# Binder variants against a Hymenobacter helix-turn-helix regulator

The target is a helix-turn-helix transcriptional regulator from Hymenobacter.

Target sequence: MSEPTPPTLAAQFAQRLLERDAPPPPPSQELEAVLDRIQAWLLPPGGTRDTRTHRRQARMLVALMQHPERSTEQLTAASGLEWRAGSRMSLVLFERGLTHRERRGRYFYHRLTRAAEDALLLVVAG

Starting binder sequence: HRLSLKILAFVLDIMLSYGVDVDQFFLDDDDNDEKLQESVDYEKLRVGLGEFVEKHPDEDAIELYNELVQ

Here is the predicted structure of the unmutated complex.
Amino acid sequence: MSEPTPPTLAAQFAQRLLERDAPPPPPSQELEAVLDRIQAWLLPPGGTRDTRTHRRQARMLVALMQHPERSTEQLTAASGLEWRAGSRMSLVLFERGLTHRERRGRYFYHRLTRAAEDALLLVVAG
Amino acid sequence: HRLSLKILAFVLDIMLSYGVDVDQFFLDDDDNDEKLQESVDYEKLRVGLGEFVEKHPDEDAIELYNELVQ
């Protein structure tokens, strides 16, 4: 008499089919994993590997996902860049069509474009 | 001659928007990201902003240049 028997062949087959057809787990929402996906998304098709520059762009985009509008100073601080590099980086995002910028008082304010909002939602949520 | 952080950032951002290489206005070897006001060579900035407003009649830049030279 056998005992703890292995599953029958039918049960083994059914389990394999269930595992094959299972939806993939949802992607991680930890900040670094989100930054990884955004950073990869920023590379053009056929582009080079991820760089420090694209990681810093990803940090600026996260800052704009967390608050609808930010000054250049706020974006610079969020990216961890000194102002000189951060200001140039914010213009790169604008030139890529990812942000709008507007002068108000003695500030430039930045916000995501609608296209960037739609794309980033898909990239982050999976 | 000292500018508030907000005004300094705005002035540099205006010039950058016109394609000016603003790196020329920074002290060499300064890597202090949190101390923008200490990283800038204000004499070079004053001269450069003066040249900028002669080429680009941007009303905000002109106003800020006049404030800077007083």

All structures and binding outcomes described here are computed predictions, and none has been measured experimentally.

## The binder's helices and connecting loops

Trial 1 combines L64I and E67Y in the binder's third helix, and the pair underperforms the starting design in silico. One edit moves a side-chain branch nearer the backbone, and the other trades an acid for an aromatic ring. Neither the start nor the variant can be placed reliably on the target, so contacts offer no explanation. The start remains the working design.

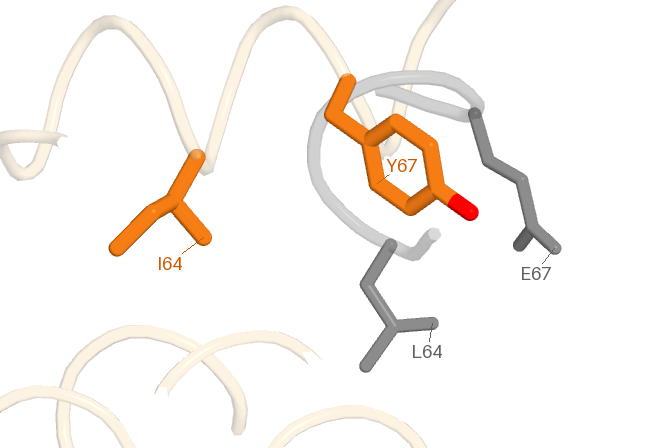
Edits L64I and E67Y, with the old binder laid onto the new pose, old side chains gray and new ones orange; target residues, otherwise blue, are too distant to draw. Only one of the repeated predictions is pictured each time, with dashes for its possible hydrogen bonds; only those that persist from model to model count as bonds in the text.

Trial 2, E67W alone, also underperforms in silico. A larger aromatic group replaces the same negative charge, and the binding mode stays uncertain.

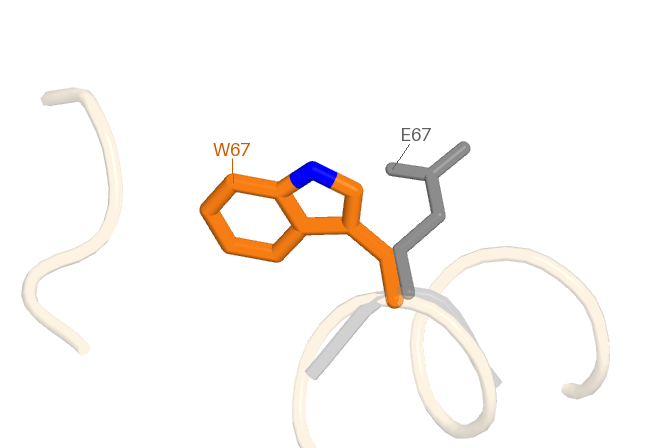
Edit E67W, with the old binder overlaid on the new pose and no target residue near enough to draw.

In trial 3, the loop edit L36P underperforms the working design in silico. Proline restricts the backbone and gives up leucine's projecting hydrophobic group, but no dependable complex shows whether either matters.

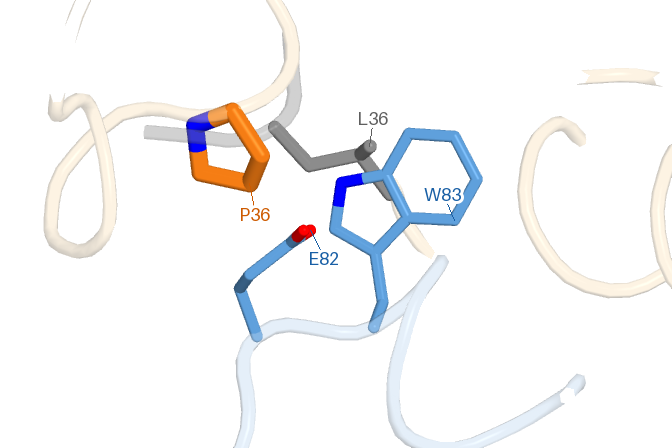
Edit L36P beside target E82 and W83, with the old binder overlaid on the new pose.

Trial 4 pairs F10G with D13N in the first helix and underperforms in silico. Glycine removes an aromatic ring and tends to destabilize helices, while asparagine neutralizes an acid. The pose is unresolved, and the two effects cannot be separated.

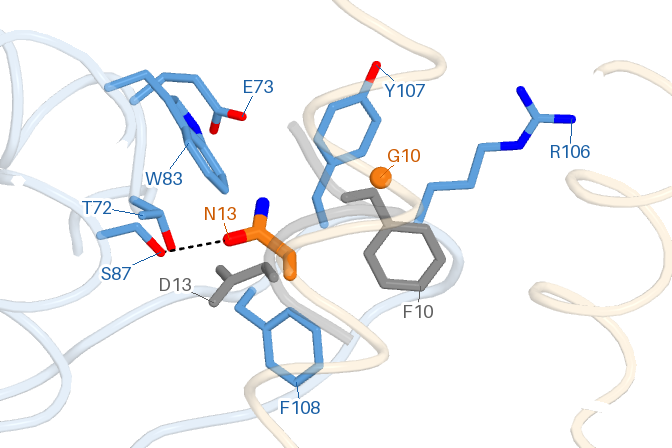
Edits F10G and D13N with target T72, E73, W83, S87, R106, Y107 and F108.

With K6Y and D13L in the same helix, trial 5 underperforms in silico. Two charged side chains become more hydrophobic, yet the binder still finds no well-defined site.

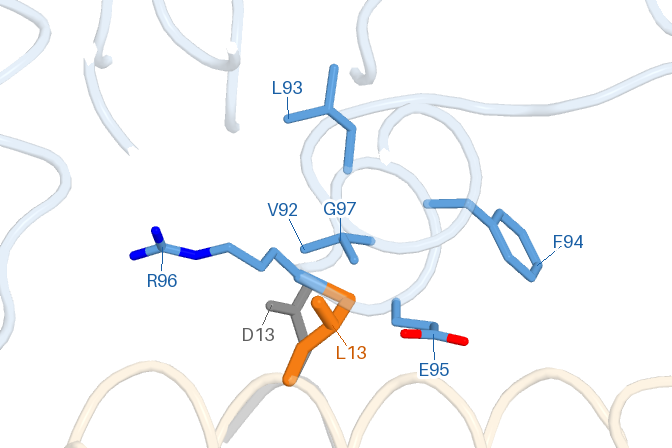
Edit D13L near target residues V92 to G97, with the old binder overlaid on the new pose.

F10V, in trial 6, underperforms the working design in silico. Valine keeps this position hydrophobic but is smaller and poorly suited to a helix. With the placement uncertain, either cause is conjecture.

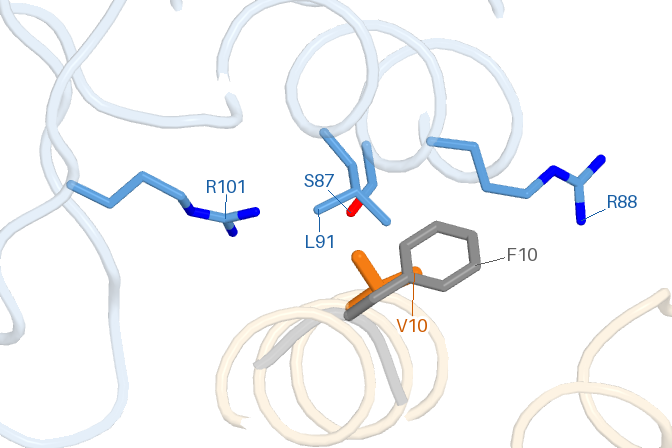
Edit F10V near target S87, R88, L91 and R101, with the old binder overlaid on the new pose.

Trial 7 makes F10E and likewise underperforms in silico, again without a trustworthy pose. Glutamate suits helices, so loss of the ring is the simplest explanation common to the glycine, valine and glutamate variants.

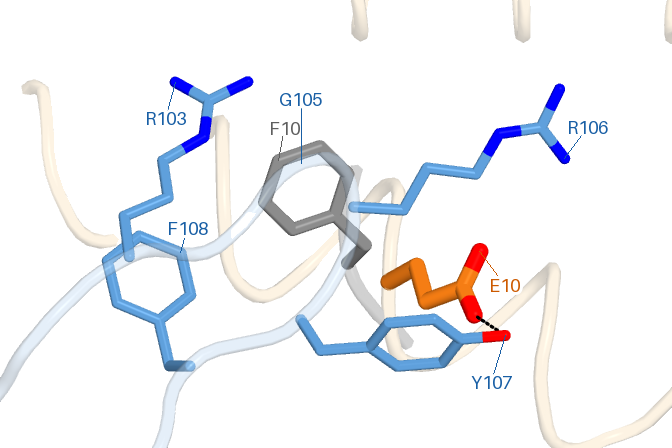
Edit F10E with target R103, G105, R106, Y107 and F108.

The loop edit of trial 8, D58W, underperforms in silico. A small acid gives way to a bulky indole, but the complex is too uncertain to assign a partner to either.

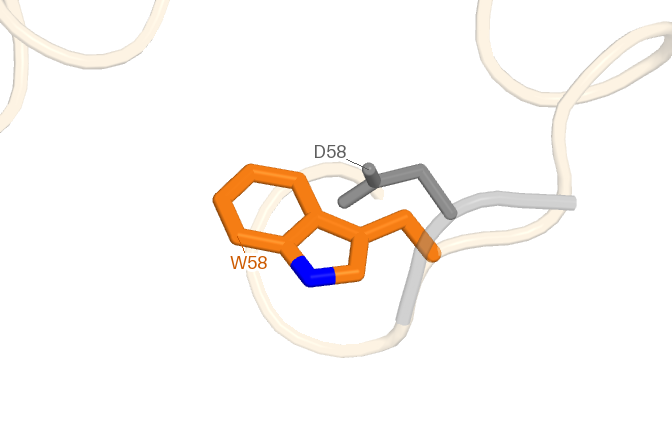
Edit D58W, with the old binder overlaid on the new pose and no target residue within drawing range.

Trial 9 places L64W in the third helix and underperforms in silico. Enlarging this hydrophobic side chain does not settle the binder's position, and the cause is unclear.

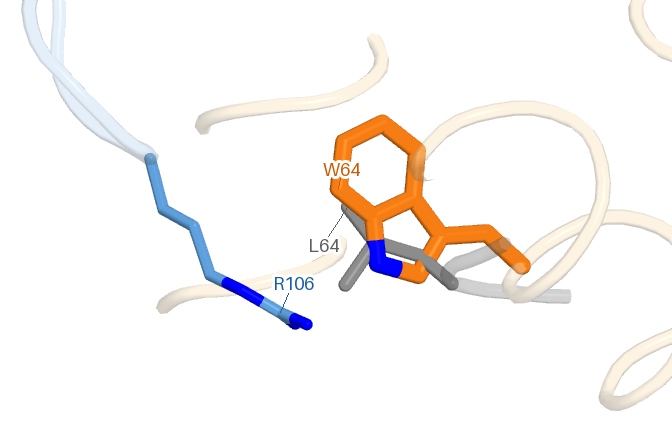
Edit L64W beside target R106.

Trial 10 joins the loop edit L36V to D60T in the third helix, and together they underperform in silico. A hydrophobic side chain shortens and a negative charge disappears, with no reliable contacts to apportion the loss.

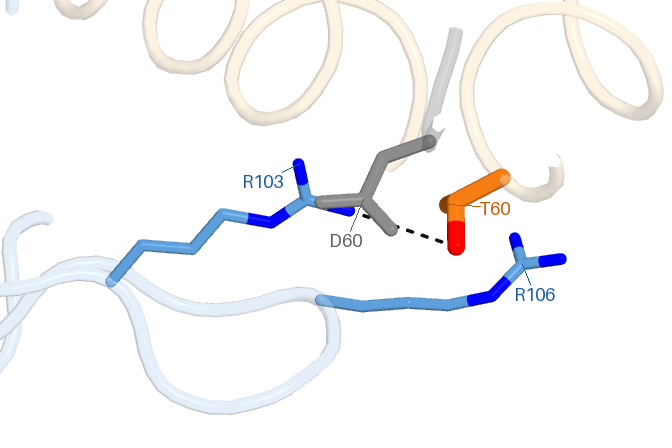
Edit D60T with target R103 and R106.

In trial 11, D60K underperforms the working design in silico. Both replacements of binder D60 remove its negative charge, which suggests that an acid is useful here, although the docking remains ambiguous.

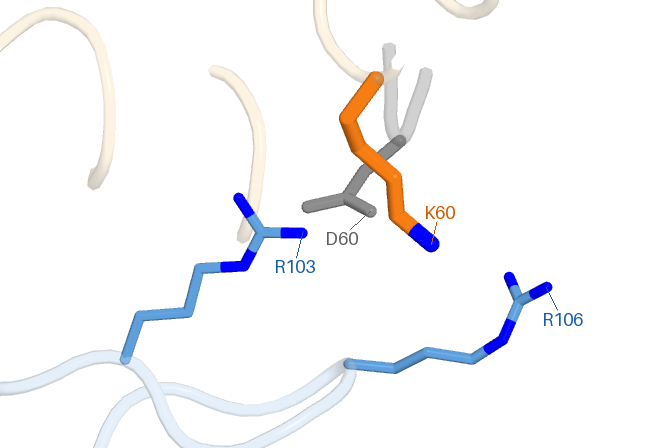
Edit D60K with target R103 and R106.

Trial 12, the loop edit D23F, underperforms in silico. Phenylalanine cannot form the charge pairs open to aspartate, but neither version is placed securely enough to show a lost partner. The working design is still the starting sequence.

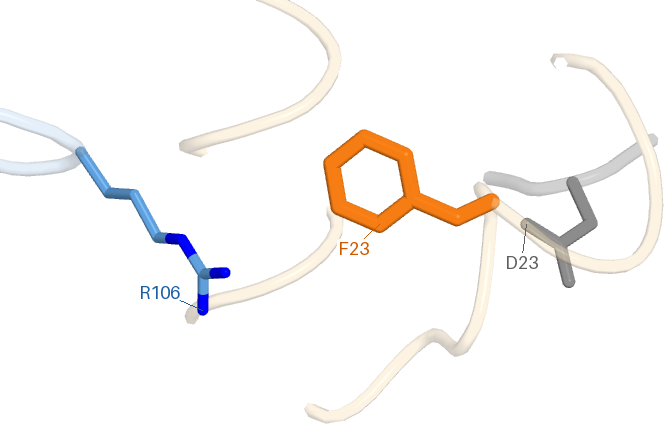
Edit D23F near target R106, with the old binder overlaid on the new pose.

## The middle of the first helix and its surroundings

Trial 13 introduces D13E, which outperforms the working design in silico by a wide margin. The binder now takes a well-defined pose. Its E13 forms a salt bridge with target R101, hydrogen-bonds to target T72, and rests against target T72 and F108. Because glutamate has the same charge as aspartate and one more methylene group, the likely advantage is reach: the carboxylate can meet its polar partners while the carbon chain lies along the aromatic ring. D13E is carried forward.

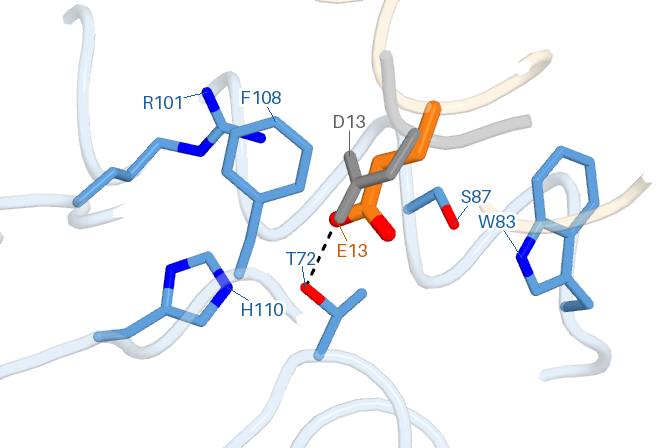
Edit D13E with target T72, W83, S87, R101, F108 and H110.

Trial 14 combines I14V in the first helix with the loop edit D58Y and greatly underperforms the new working design in silico. Beforehand, binder I14 lies against target R103 and F108, and binder D58 forms a salt bridge with that same arginine. Afterward, the pose is no longer reliable. Shortening the hydrophobic side chain and removing the acid may loosen two holds on target R103, though neither edit is isolated.

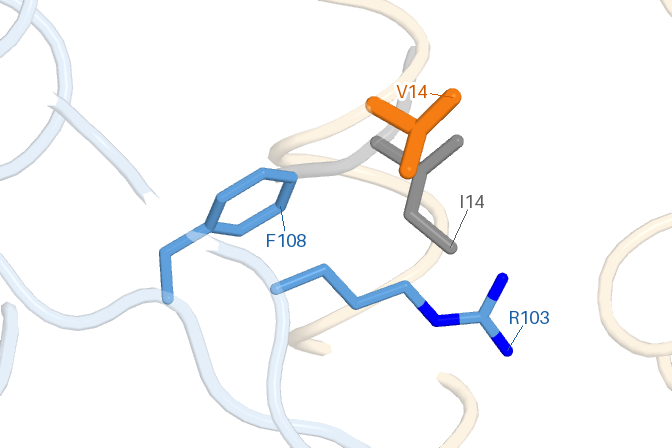
Edit I14V with target R103 and F108.

L12H and E13A, made together in trial 15, underperform heavily in silico. In the working design, binder L12 contacts target W83, while binder E13 engages target T72, R101 and F108. The variant has no clear binding mode. Histidine makes a hydrophobic contact more polar, and alanine can supply neither the salt bridge nor the side-chain hydrogen bond, so either edit could be responsible.

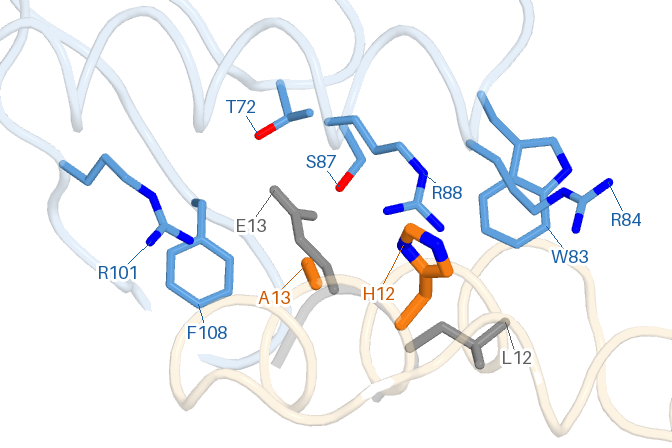
Edits L12H and E13A with target T72, W83, R84, S87, R88, R101 and F108.

## The face of the first helix and the acidic loop

In trial 16, the first-helix edit A9K strongly outperforms the working design in silico. Both alanine and lysine touch target W83, but lysine's long carbon chain can offer more surface to an indole ring. Contacts also appear in the binder's acidic loop: the backbones of D28 and D30 hydrogen-bond to target R84, and binder D31 meets target E82. The benefit may therefore come partly from a better seating of the whole binder. A9K joins D13E in the working design.

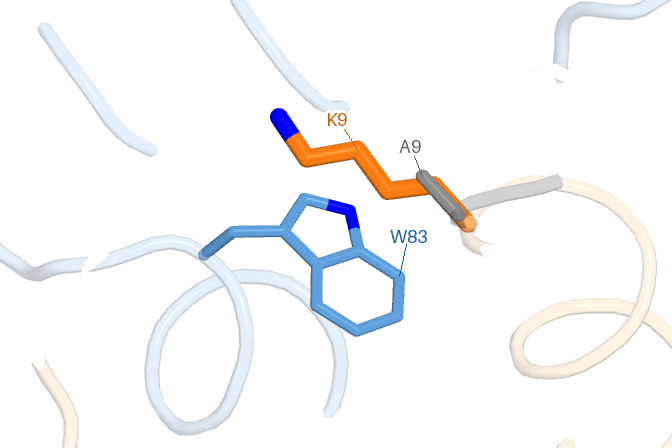
Edit A9K beside target W83.

Trial 17 makes E13V alone and underperforms in silico by a large margin. Valine keeps contact with target F108 and touches target W83, but loses the salt bridge to target R101 and the contacts with target T72. Elsewhere, binder I14 leaves target R103, and binder D28 and D30 lose their backbone hydrogen bonds to target R84. Hydrophobic contact alone appears insufficient at binder position 13. Read alongside the aspartate, asparagine, leucine and alanine variants, the result points to a need for both charge and length.

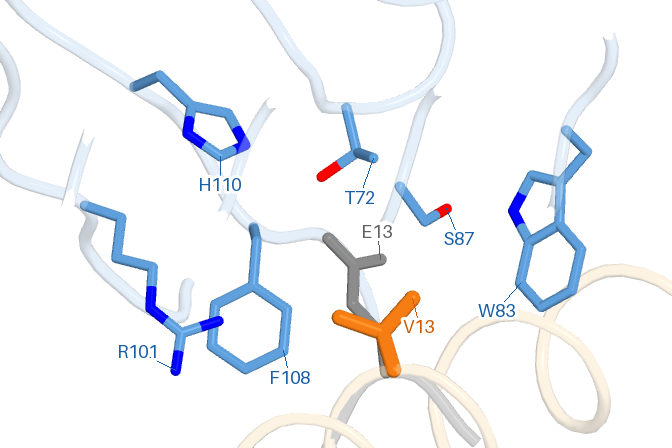
Edit E13V with target T72, W83, S87, R101, F108 and H110.

Trial 18 pairs K9M with L16S in the first helix, and the variant sharply underperforms in silico. Before the edits, binder K9 lies on target W83 and binder L16 sits against target S87 and L91; after them, the binder cannot be placed with confidence. Methionine retains a long chain but lacks the charge, whereas serine gives up most of leucine's nonpolar surface. Either loss might unseat the binder from this helical part of the target.

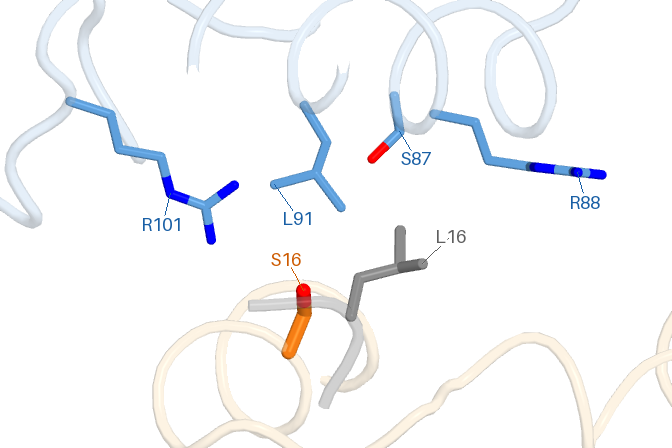
Edit L16S with target S87, R88, L91 and R101.

With I7N in the first helix and D29Q in the loop, trial 19 outperforms the working design in silico. Binder I7 simply rests on target R106, whereas N7 hydrogen-bonds to it, as suits an amide beside a guanidinium group. Binder residue 29 only grazes target R84 in either form. Binder K6 gains contact with target R106 but loses its hydrogen bond to target Y107. Binder E13 adds contact with target W83, and binder D60 loses its salt bridge to target R106. The new hydrogen bond is a plausible contributor, but the gain belongs to the pair, and both edits are kept.

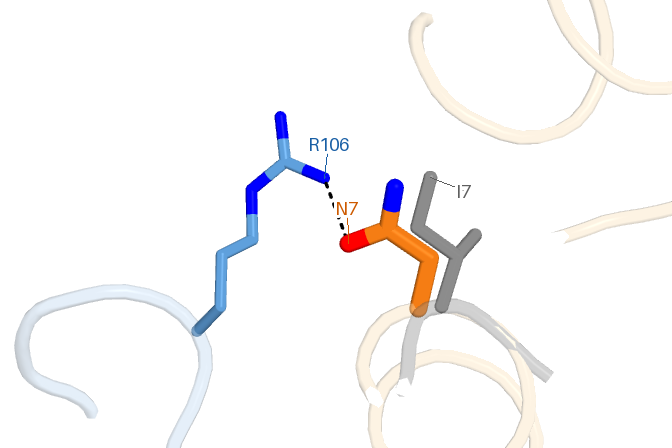
Edit I7N beside target R106.

## The interface as a whole

The best design overall is that of trial 19, carrying I7N, A9K, D13E and D29Q. It far outperforms the start in silico, and its interface is predicted with confidence.

Final binder sequence: HRLSLKNLKFVLEIMLSYGVDVDQFFLDQDDNDEKLQESVDYEKLRVGLGEFVEKHPDEDAIELYNELVQ

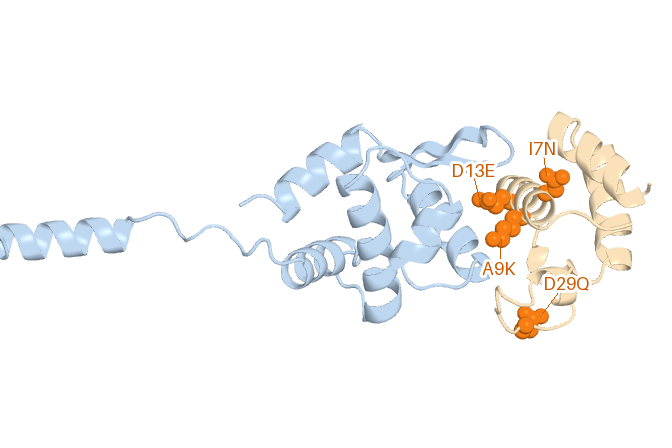
The final complex, with the target pale blue, the binder pale orange and the side chains that differ from the start as orange spheres.

The predictions favor a first helix built around glutamate at position 13, long enough to reach target T72 and R101 while contacting target W83 and F108. They also favor lysine over alanine at binder position 9, where it lies on target W83 and, in the final model, forms a salt bridge with target E73. Single edits support both choices.

Around these, the modelled interface relies on substantial hydrophobic side chains. Binder F10 contacts target R103, R106, Y107 and F108, which may explain why its replacements fare poorly. Binder L12 covers target W83, binder I14 meets target R103 and F108, and binder L16 meets target S87 and L91, although these three are varied only in pairs of edits. Near the start of the helix, binder K6 rests on target R106 and Y107, and binder N7 offers that arginine a hydrogen bond.

Outside this helix, the predictions favor acids facing the target's arginines. Binder D23 pairs with target R84 and R88, binder D58 and D60 with target R103, and binder E63 with target R106. The binder's loop adds hydrogen bonds from D28, D30, D31 and D33 to the target stretch from E82 to A85, with nonpolar support from binder F26 and L36. Binder D33 does, however, sit close to the like charge of target E82.

The predictions argue against shortening or neutralizing binder E13, removing the ring of binder F10, putting proline at binder position 36, and replacing the arginine-facing acids with aromatic or basic residues. Added aromatic bulk at binder positions 64 and 67 brings no computed benefit in the starting sequence, the only background in which it is tried.